# Designing a minibinder against an HTH cro/C1-type protein

The target is a helix-turn-helix (HTH) cro/C1-type domain-containing protein from Pseudomonadota. Its site spans helices and neighboring loops, mixing hydrophobic side chains with polar groups.

Target sequence: MITAIRDVRRAKGMTLAEVASACRPPTTAQTIGRLETGTRTVSVAWLNRIASALGVEAADLVQLPVRADLPVAAVLGPDGAAAPKRELVAVPPRAAAGAVAVAVQGSVGDYRAGDEIWCEKLAPDALGAALNRDVLLSRPGGRFLFGRLIGRDGGKLHVLPLGAGARQQVVADPPWAAVAVRLVRGL

Starting binder, 67 residues: QRRRRRMSIEEFIRILRELAEEFGGNEIEGFLFFYKHARGFISDRYFFHMFRLFLRLEQEEYRRRRQ

Here is the predicted structure of the unmutated complex.
């Protein structure tokens, strides 16, 4: 949803019926409600009618559909921070369709409590790309194994779990496997 | 080889309206399609600034026609 109609209406303290009555020509509260929720596609003509009813600019009724890119203020290296040599932006990450997450509740390996590990499922013939990477393997009965994929032999996966003293485990034909692709950590 | 791409307001509007034809003339739908497929070539801030400018120009025209 890219419209801010609801937010602006509420900030002005107006009901749907009041906005509808103030449109020219008048409309219904149901129509305004559908436009502000995205159930009915808004048009530029509708934005102009609603903006007039709210006493704002039509441009005030739109907002970015996602968080805006972050401007890169500085580039950090061994010699300190400097302005970027060209205009750069940081794009907020989005999970791929079908991705799953591992919530880290206690520190283990290089992960800390509070981390999220985003994993992407891989087809069996793509598992070679996950060698020497951390993987999440599903197992029967709602069980899971998380660790470093250290080898493959046919349909058998050799995984070294995290934690001191862990021994490799072999998992044959897991229902699905996913490779860790992103660490999300709050500072 | 990487070039910053800056689009004039006139070019932005032309593309937007061409895309809107795919959506029954709805420039909001045209913008959503344009934004989705232009990510990584134009910053979100600049792209949305151009869209807001388009909306202001359309509102001024709307007001003029009703005078």
């Amino acid at each position: 949803m890219i419209t801010a109609i609801r937010d602006v209406r509420r900030a002005k303290g107006m009901t749907l019926a009041e906005v509808a009555s103030a449109c020219r020509p008048p409309t219904t509260a149901q129509t305004i409600g559908r436009l502000e929720t995205g159930t009915r596609t808004v048009s530029v003509a509708w934005l102009n009618r609603i903006a007039s009813a709210l006493g704002v600019e039509a441009a005030d009724l739109v907002q970015l559909p996602v968080r805006a890119d972050l401007p890169v203020a500085a580039v950090l290296g061994p010699d300190g921070a400097a302005a970027p040599k060209r205009e750069l932006v940081a794009v907020p990450p989005r999970a791929a369709a079908g991705a799953v997450a591992v919530a880290v509740q206690g520190s283990v390996g290089d992960y800390r409590a509070g981390d999220e590990i985003w994993c992407e499922k891989l087809a069996p013939d793509a598992l070679g790309a996950a060698l020497n990477r951390d993987v999440l393997l599903s197992r029967p009965g709602g069980r899971f194994l998380f660790g470093r994929l250290i080898g493959r032999d046919g349909g058998k996966l050799h995984v070294l779990p995290l934690g001191a003293g862990a021994r490799q485990q072999v998992v044959a034909d897991p229902p699905w496997a996913a490779v860790a692709v992103r660490l999300v950590r709050g500072l | 080889q990487r070039r910053r791409r800056r689009m004039s307001i006139e070019e932005f509007i032309r593309i937007l309206r061409e895309l809107a034809e795919e959506f029954g003339g709805n420039e909001i739908e045209g913008f959503l399609f344009f934004y989705k497929h232009a990510r990584g070539f134009i910053s979100d801030r600049y792209f949305f600034h151009m869209f807001r400018l388009f909306l202001r120009l359309e509102q001024e025209e709307y007001r003029r026609r009703r005078q």

All structures and binding effects here are computed predictions, not experimental measurements. Each variant is made from, and compared with, the best design so far, called the reference.

## R4K and L55P

Are R4K and L55P likely to harm binding?

Result: Yes, binding is predicted to weaken. Binder Leu55, in helix 3, rests against target Val44, Leu47, Ala59 and Val62, while binder Arg4 has no steady partner. The variant cannot be placed reliably, but proline probably disturbs both the helix and this hydrophobic packing.

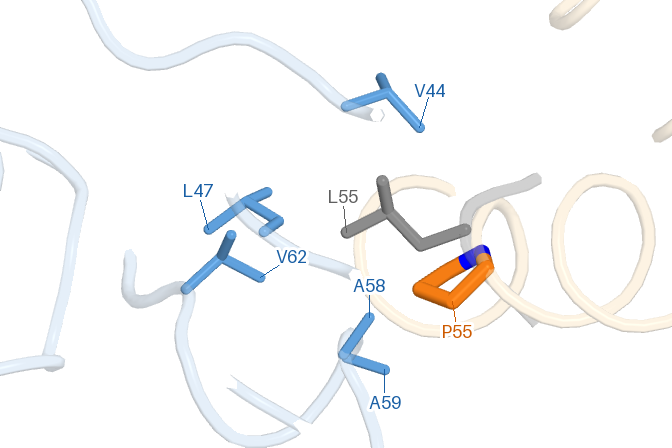
L55P, with the old side chain gray, the new one orange, and target Val44, Leu47, Ala59 and Val62 blue. Each close-up shows one of several predicted models, with close polar atoms joined by dashes; a bond that most other predictions lack is treated as absent in the text.

## Q1S, I9L, R52K and Q59E

What would you expect from Q1S, I9L, R52K and Q59E?

Result: Expect stronger binding; this becomes the reference. Binder Lys52 preserves hydrogen bonds to the target backbone at Ala59 and Val62, as binder Glu59 does at Ala58. Positions 1 and 9 stay off the interface. The salt bridge to target Glu57 passes from binder Arg63 to Arg56, and binder Phe31 and Phe48 reach target Ile2. These indirect changes may explain the gain.

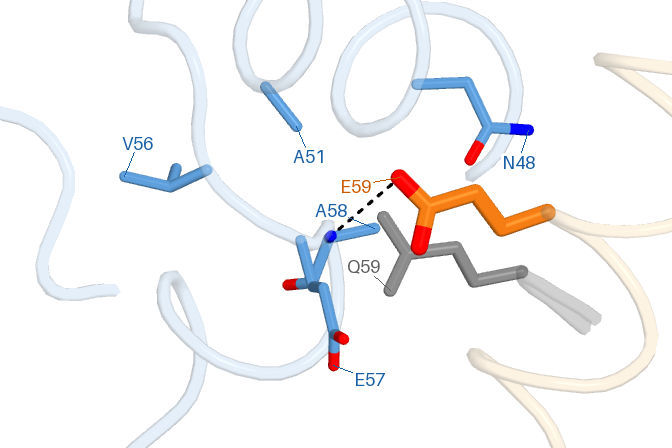
Q59E beside target Asn48, Glu57 and Ala58.

## F54H, E59G and Y62Q

Can I order F54H, E59G and Y62Q without worrying about losing binding?

Result: No, predicted binding drops. Binder Glu59 had held target Glu57 and Ala58, binder Tyr62 had met target Asn48, and binder Phe54 had grazed target Val44. No replacement keeps a steady contact, and the binder shifts, losing part of its Leu55 packing. Glycine may also loosen helix 3.

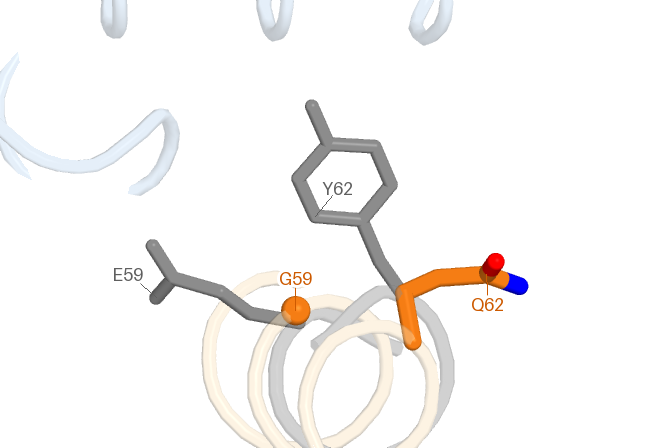
A close-up of E59G and Y62Q.

## E29M, F54Y, E59Q and Y62F

Which label fits E29M, F54Y, E59Q and Y62F: beneficial, detrimental or neutral?

Result: Strongly detrimental, by prediction. Binder Met29 still touches target Thr41 but lacks glutamate's hydrogen bond. Binder Gln59 only brushes the target, and binder Tyr54 and Phe62 have no lasting contacts. Since glutamine bonds to target Ala58 in the starting design, its detachment here probably reflects the combination.

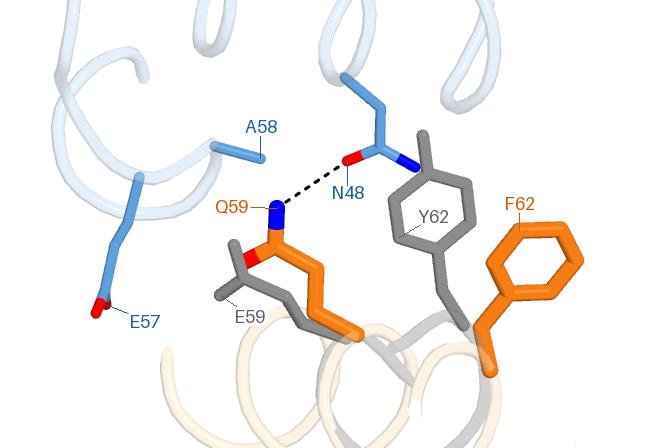
E59Q and Y62F with target Asn48, Glu57 and Ala58.

## I28Y, R39T, E59R and R63I

Are I28Y, R39T, E59R and R63I likely to be harmful?

Result: Yes, modelled binding weakens. Binder Tyr28 reaches further than isoleucine, to target Thr3, Thr41 and Leu47, but may crowd its neighbors: binder Glu29 loses its hydrogen bond to Thr41, and binder Leu55 leaves Leu47. E59R also gives up the bond to target Ala58.

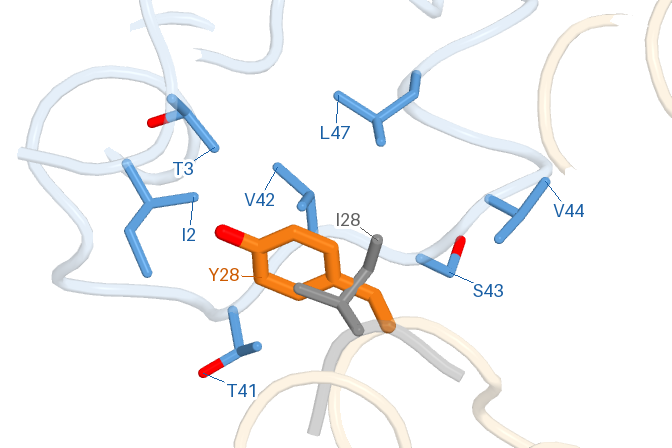
I28Y among target Thr3, Thr41, Val42, Ser43, Val44 and Leu47.

## F31V, R39N and L55H

What should happen if the binder carries F31V, R39N and L55H?

Result: Expect much weaker binding. No trustworthy bound arrangement emerges. Polar histidine plausibly suits the hydrophobic patch under binder Leu55 poorly, and a short valine may not reach target Ile2 as binder Phe31 does.

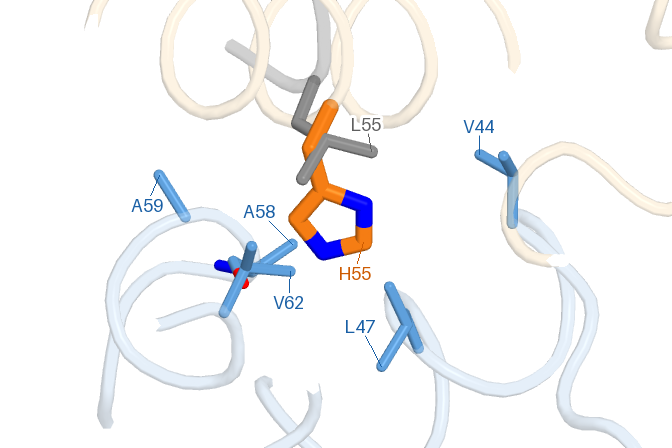
L55H with target Val44, Leu47, Ala59 and Val62.

## L55F and R63K

Can I order L55F and R63K without risking binding?

Result: No, predicted binding falls sharply, and the binder's placement is uncertain. Binder Arg63 only skims target Val56 and Glu57, and lysine keeps its charge, so suspicion falls on L55F. Phenylalanine is hydrophobic, but its rigid ring may not fit where leucine does.

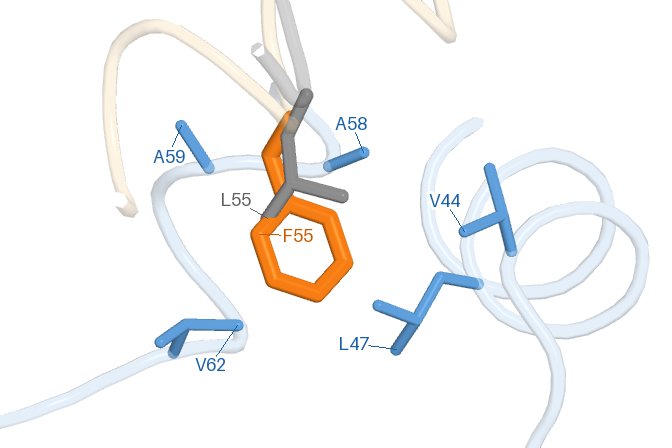
L55F beside target Val44, Leu47, Ala59 and Val62.

## R39M, D44P, F48M and R56K

Is the combination of R39M, D44P, F48M and R56K beneficial, detrimental or neutral?

Result: Detrimental, as modelled. Binder Phe48, in helix 3, spans target Ile2 and the loop from Val62 to Pro65; methionine retains only Gln63 and Leu64. Binder Lys56 lacks arginine's salt bridge to target Glu57, and target Val62 loses its packing with binder Phe51 and its hydrogen bond from binder Lys52. Any of these losses could contribute.

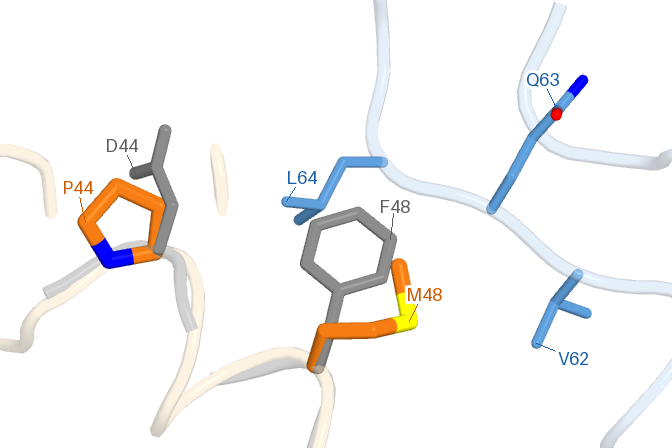
F48M and D44P with target Val62, Gln63 and Leu64.

## E29R, M50L and Y62W

Are E29R, M50L and Y62W likely to harm binding?

Result: No, they are predicted to help, and the variant becomes the reference. Late in helix 3, binder Trp62 covers target Asn48, Arg49 and Ser52, where tyrosine met only Asn48. Binder Arg29 touches target Thr41 without the former hydrogen bond, and binder position 50 stays out of contact. The broader ring is a plausible cause, though it is not tested alone.

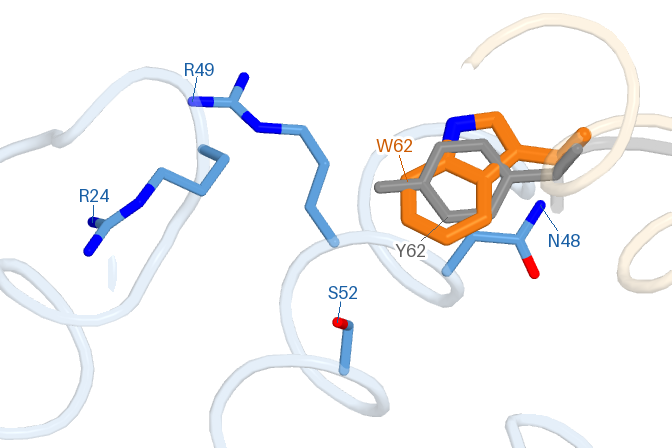
Y62W with target Arg24, Asn48, Arg49 and Ser52.

## F48I and F54K

What would you expect from F48I and F54K?

Result: Expect far weaker binding, with no dependable picture of the complex. Isoleucine probably cannot cover target Ile2 and the Val62 to Pro65 loop as the ring of binder Phe48 does. F54K could also put a charge near hydrophobic target Val44.

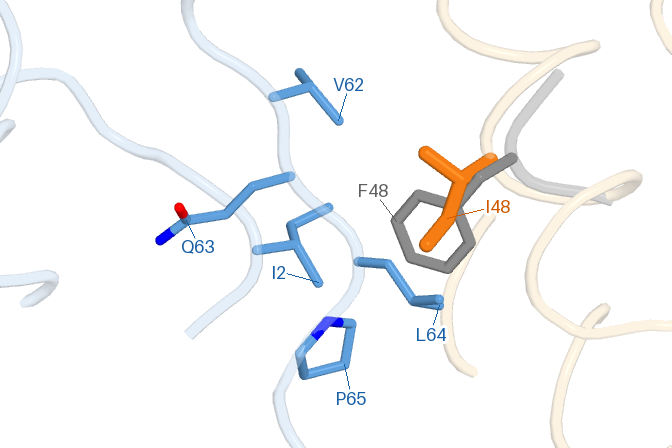
F48I with target Ile2, Val62, Gln63, Leu64 and Pro65.

## L32E and E60A

Can I order L32E and E60A without worrying about losing binding?

Result: Yes, binding is predicted to improve, making this the reference. In helix 2, binder Glu32 lies against target Ile2 as leucine did, while binder position 60 has no steady partner either way. Binder Asn26 gains a hydrogen bond to the backbone of target Val42, which may help. The substituted residues' own contacts do not explain the gain.

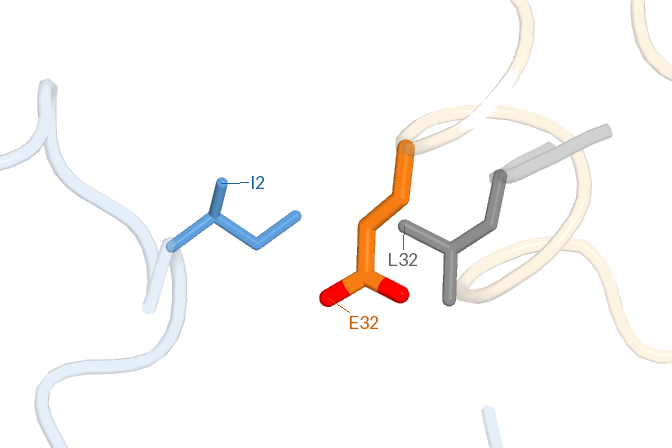
L32E beside target Ile2.

## N26D, I28V and R45E

Which label fits N26D, I28V and R45E: beneficial, detrimental or neutral?

Result: Detrimental, by prediction. N26D, in a binder loop, removes the bond to target Val42, perhaps because aspartate lacks asparagine's hydrogen-donating amide. Binder Val28 keeps isoleucine's partners, target Val42, Ser43 and Val44. A new contact between binder Glu45 and target Leu64 apparently does not compensate.

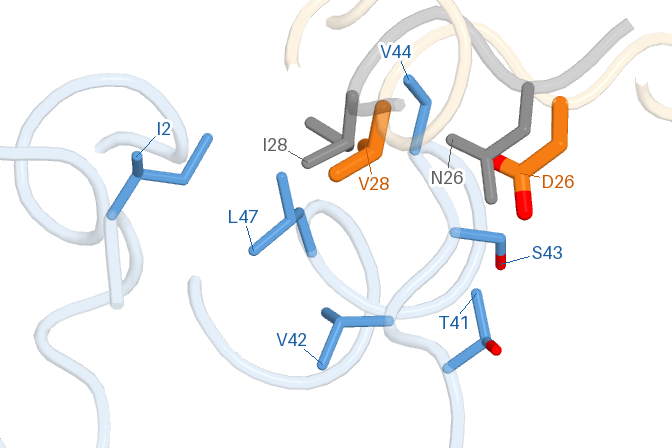
I28V and N26D with target Thr41, Val42, Ser43 and Val44.

## E27L, E32S, L55R and E58K

Are E27L, E32S, L55R and E58K likely to be harmful?

Result: Yes, the predicted loss is large, and the variant has no reliable position on the target. L55R would push a charge into the hydrophobic patch, a likely cause. E58K also reverses the charge of a binder residue resting on target Val44.

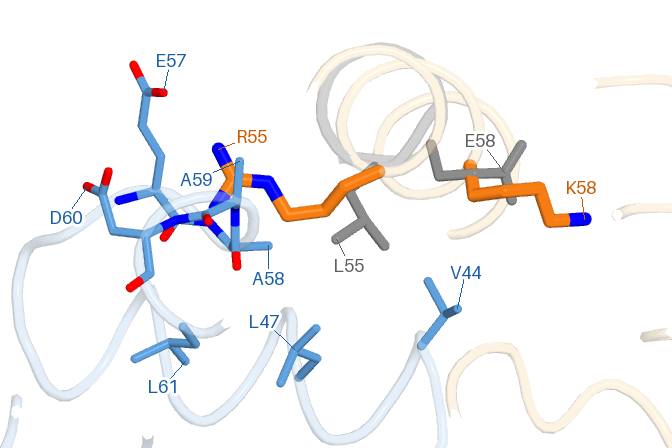
L55R and E58K with target Val44, Leu47, Glu57 and Ala59.

## N26D and I28V

What should happen with only N26D and I28V?

Result: Expect weaker binding. Binder Asp26 again lacks the bond to target Val42, and the shorter binder Val28 now misses target Val44. The pair is therefore unfavorable even without R45E, though the share of each substitution remains unknown.

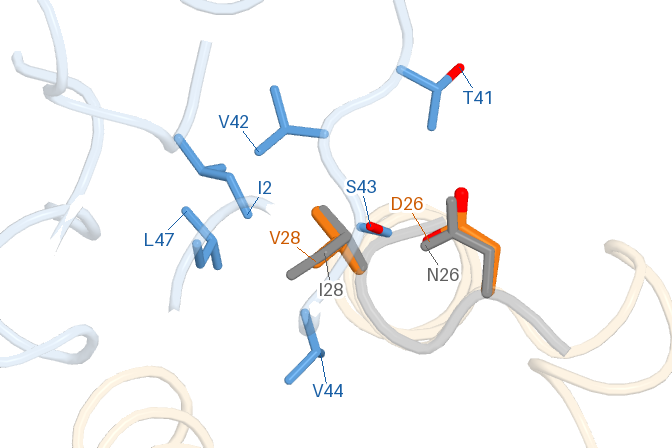
I28V and N26D beside target Thr41, Val42, Ser43 and Val44.

## E32F and K52R

Can I order E32F and K52R without risking binding?

Result: No, computed binding drops steeply. Binder Phe32 loses glutamate's contact with target Ile2, whereas binder Arg52, like lysine, touches target Ala59 and bonds to the backbone of target Val62. So small a change in contacts leaves the size of the drop unexplained.

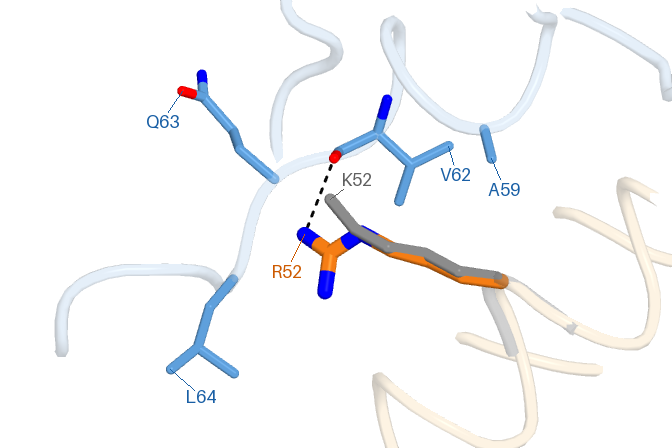
K52R with target Ala59, Val62, Gln63 and Leu64.

## E27V and I28V

Is E27V with I28V beneficial, detrimental or neutral?

Result: Detrimental, as modelled. Binder Val27 sits closer than glutamate, against target Ser43 and Val44, and forms a backbone hydrogen bond with target Val42. Binder Val28 trades target Ser43 and Val44 for Ile2 and Thr3. However, binder Asn26 loses its hydrogen bond, binder Arg29 leaves target Thr41, and binder Phe48 leaves target Ile2. The rearrangement seems to cost more than it adds.

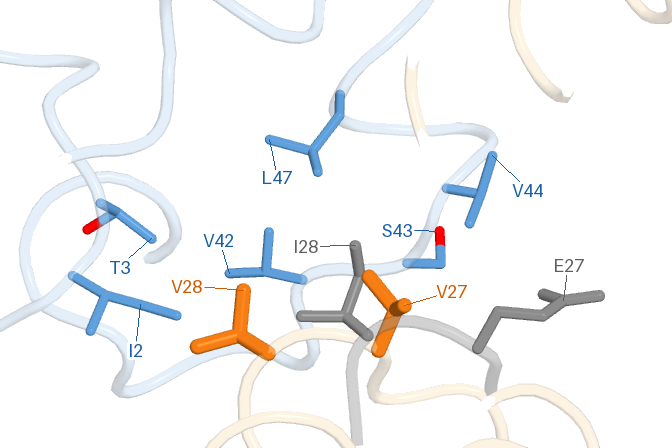
I28V and E27V with target Ile2, Thr3, Val42, Ser43 and Val44.

## N26D, R29K, R39K and F48L

Are N26D, R29K, R39K and F48L likely to harm binding?

Result: Yes, predicted binding is far weaker. Of phenylalanine's partners, binder Leu48 keeps only target Leu64. Binder positions 26, 39 and 52 lose hydrogen bonds to the target backbone at Val42, Asp69 and Val62, respectively. These losses probably add up.

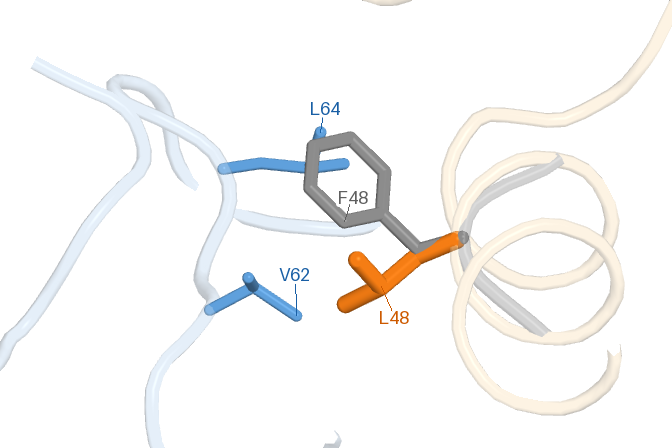
F48L with target Val62 and Leu64.

## The overall best design

The best design comes from the L32E and E60A variant and also carries Q1S, I9L, E29R, M50L, R52K, Q59E and Y62W. It is predicted to bind far better than the start, with a confidently modelled interface.

Final binder: SRRRRRMSLEEFIRILRELAEEFGGNEIRGFEFFYKHARGFISDRYFFHLFKLFLRLEEAEWRRRRQ

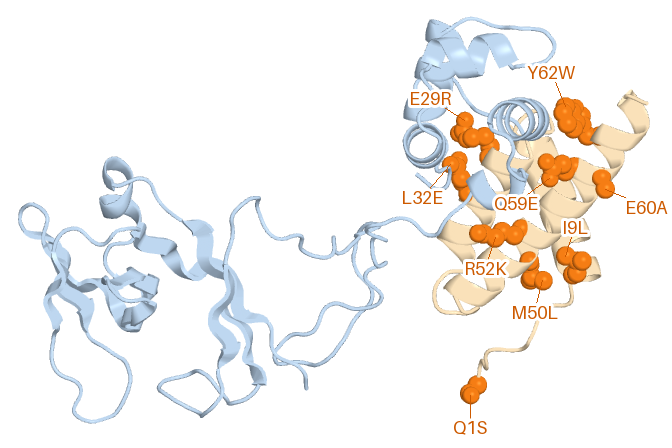
The final complex, with the target pale blue, the binder pale orange and side chains that differ from the start as orange spheres.

## What does this target want from a binder?

The predictions favor a hydrophobic center on binder helix 3: leucine at 55 against target Val44, Leu47, Ala59 and Val62, and phenylalanine at 48 across target Ile2 and the Val62 to Pro65 loop. Isoleucine at binder position 28 and a broad tryptophan ring at 62 extend the packing.

Around that center, they favor binder Asn26, Lys52 and Glu59 hydrogen bonding to the target backbone, binder Arg56 pairing with target Glu57, and binder Glu32 beside target Ile2.

They argue against proline, aromatic or charged residues at binder position 55, nonaromatic residues at 48, aspartate at 26, and valine or tyrosine at 28. Every variant combines substitutions, so these preferences are inferences, best supported where the same position gives the same outcome in different company.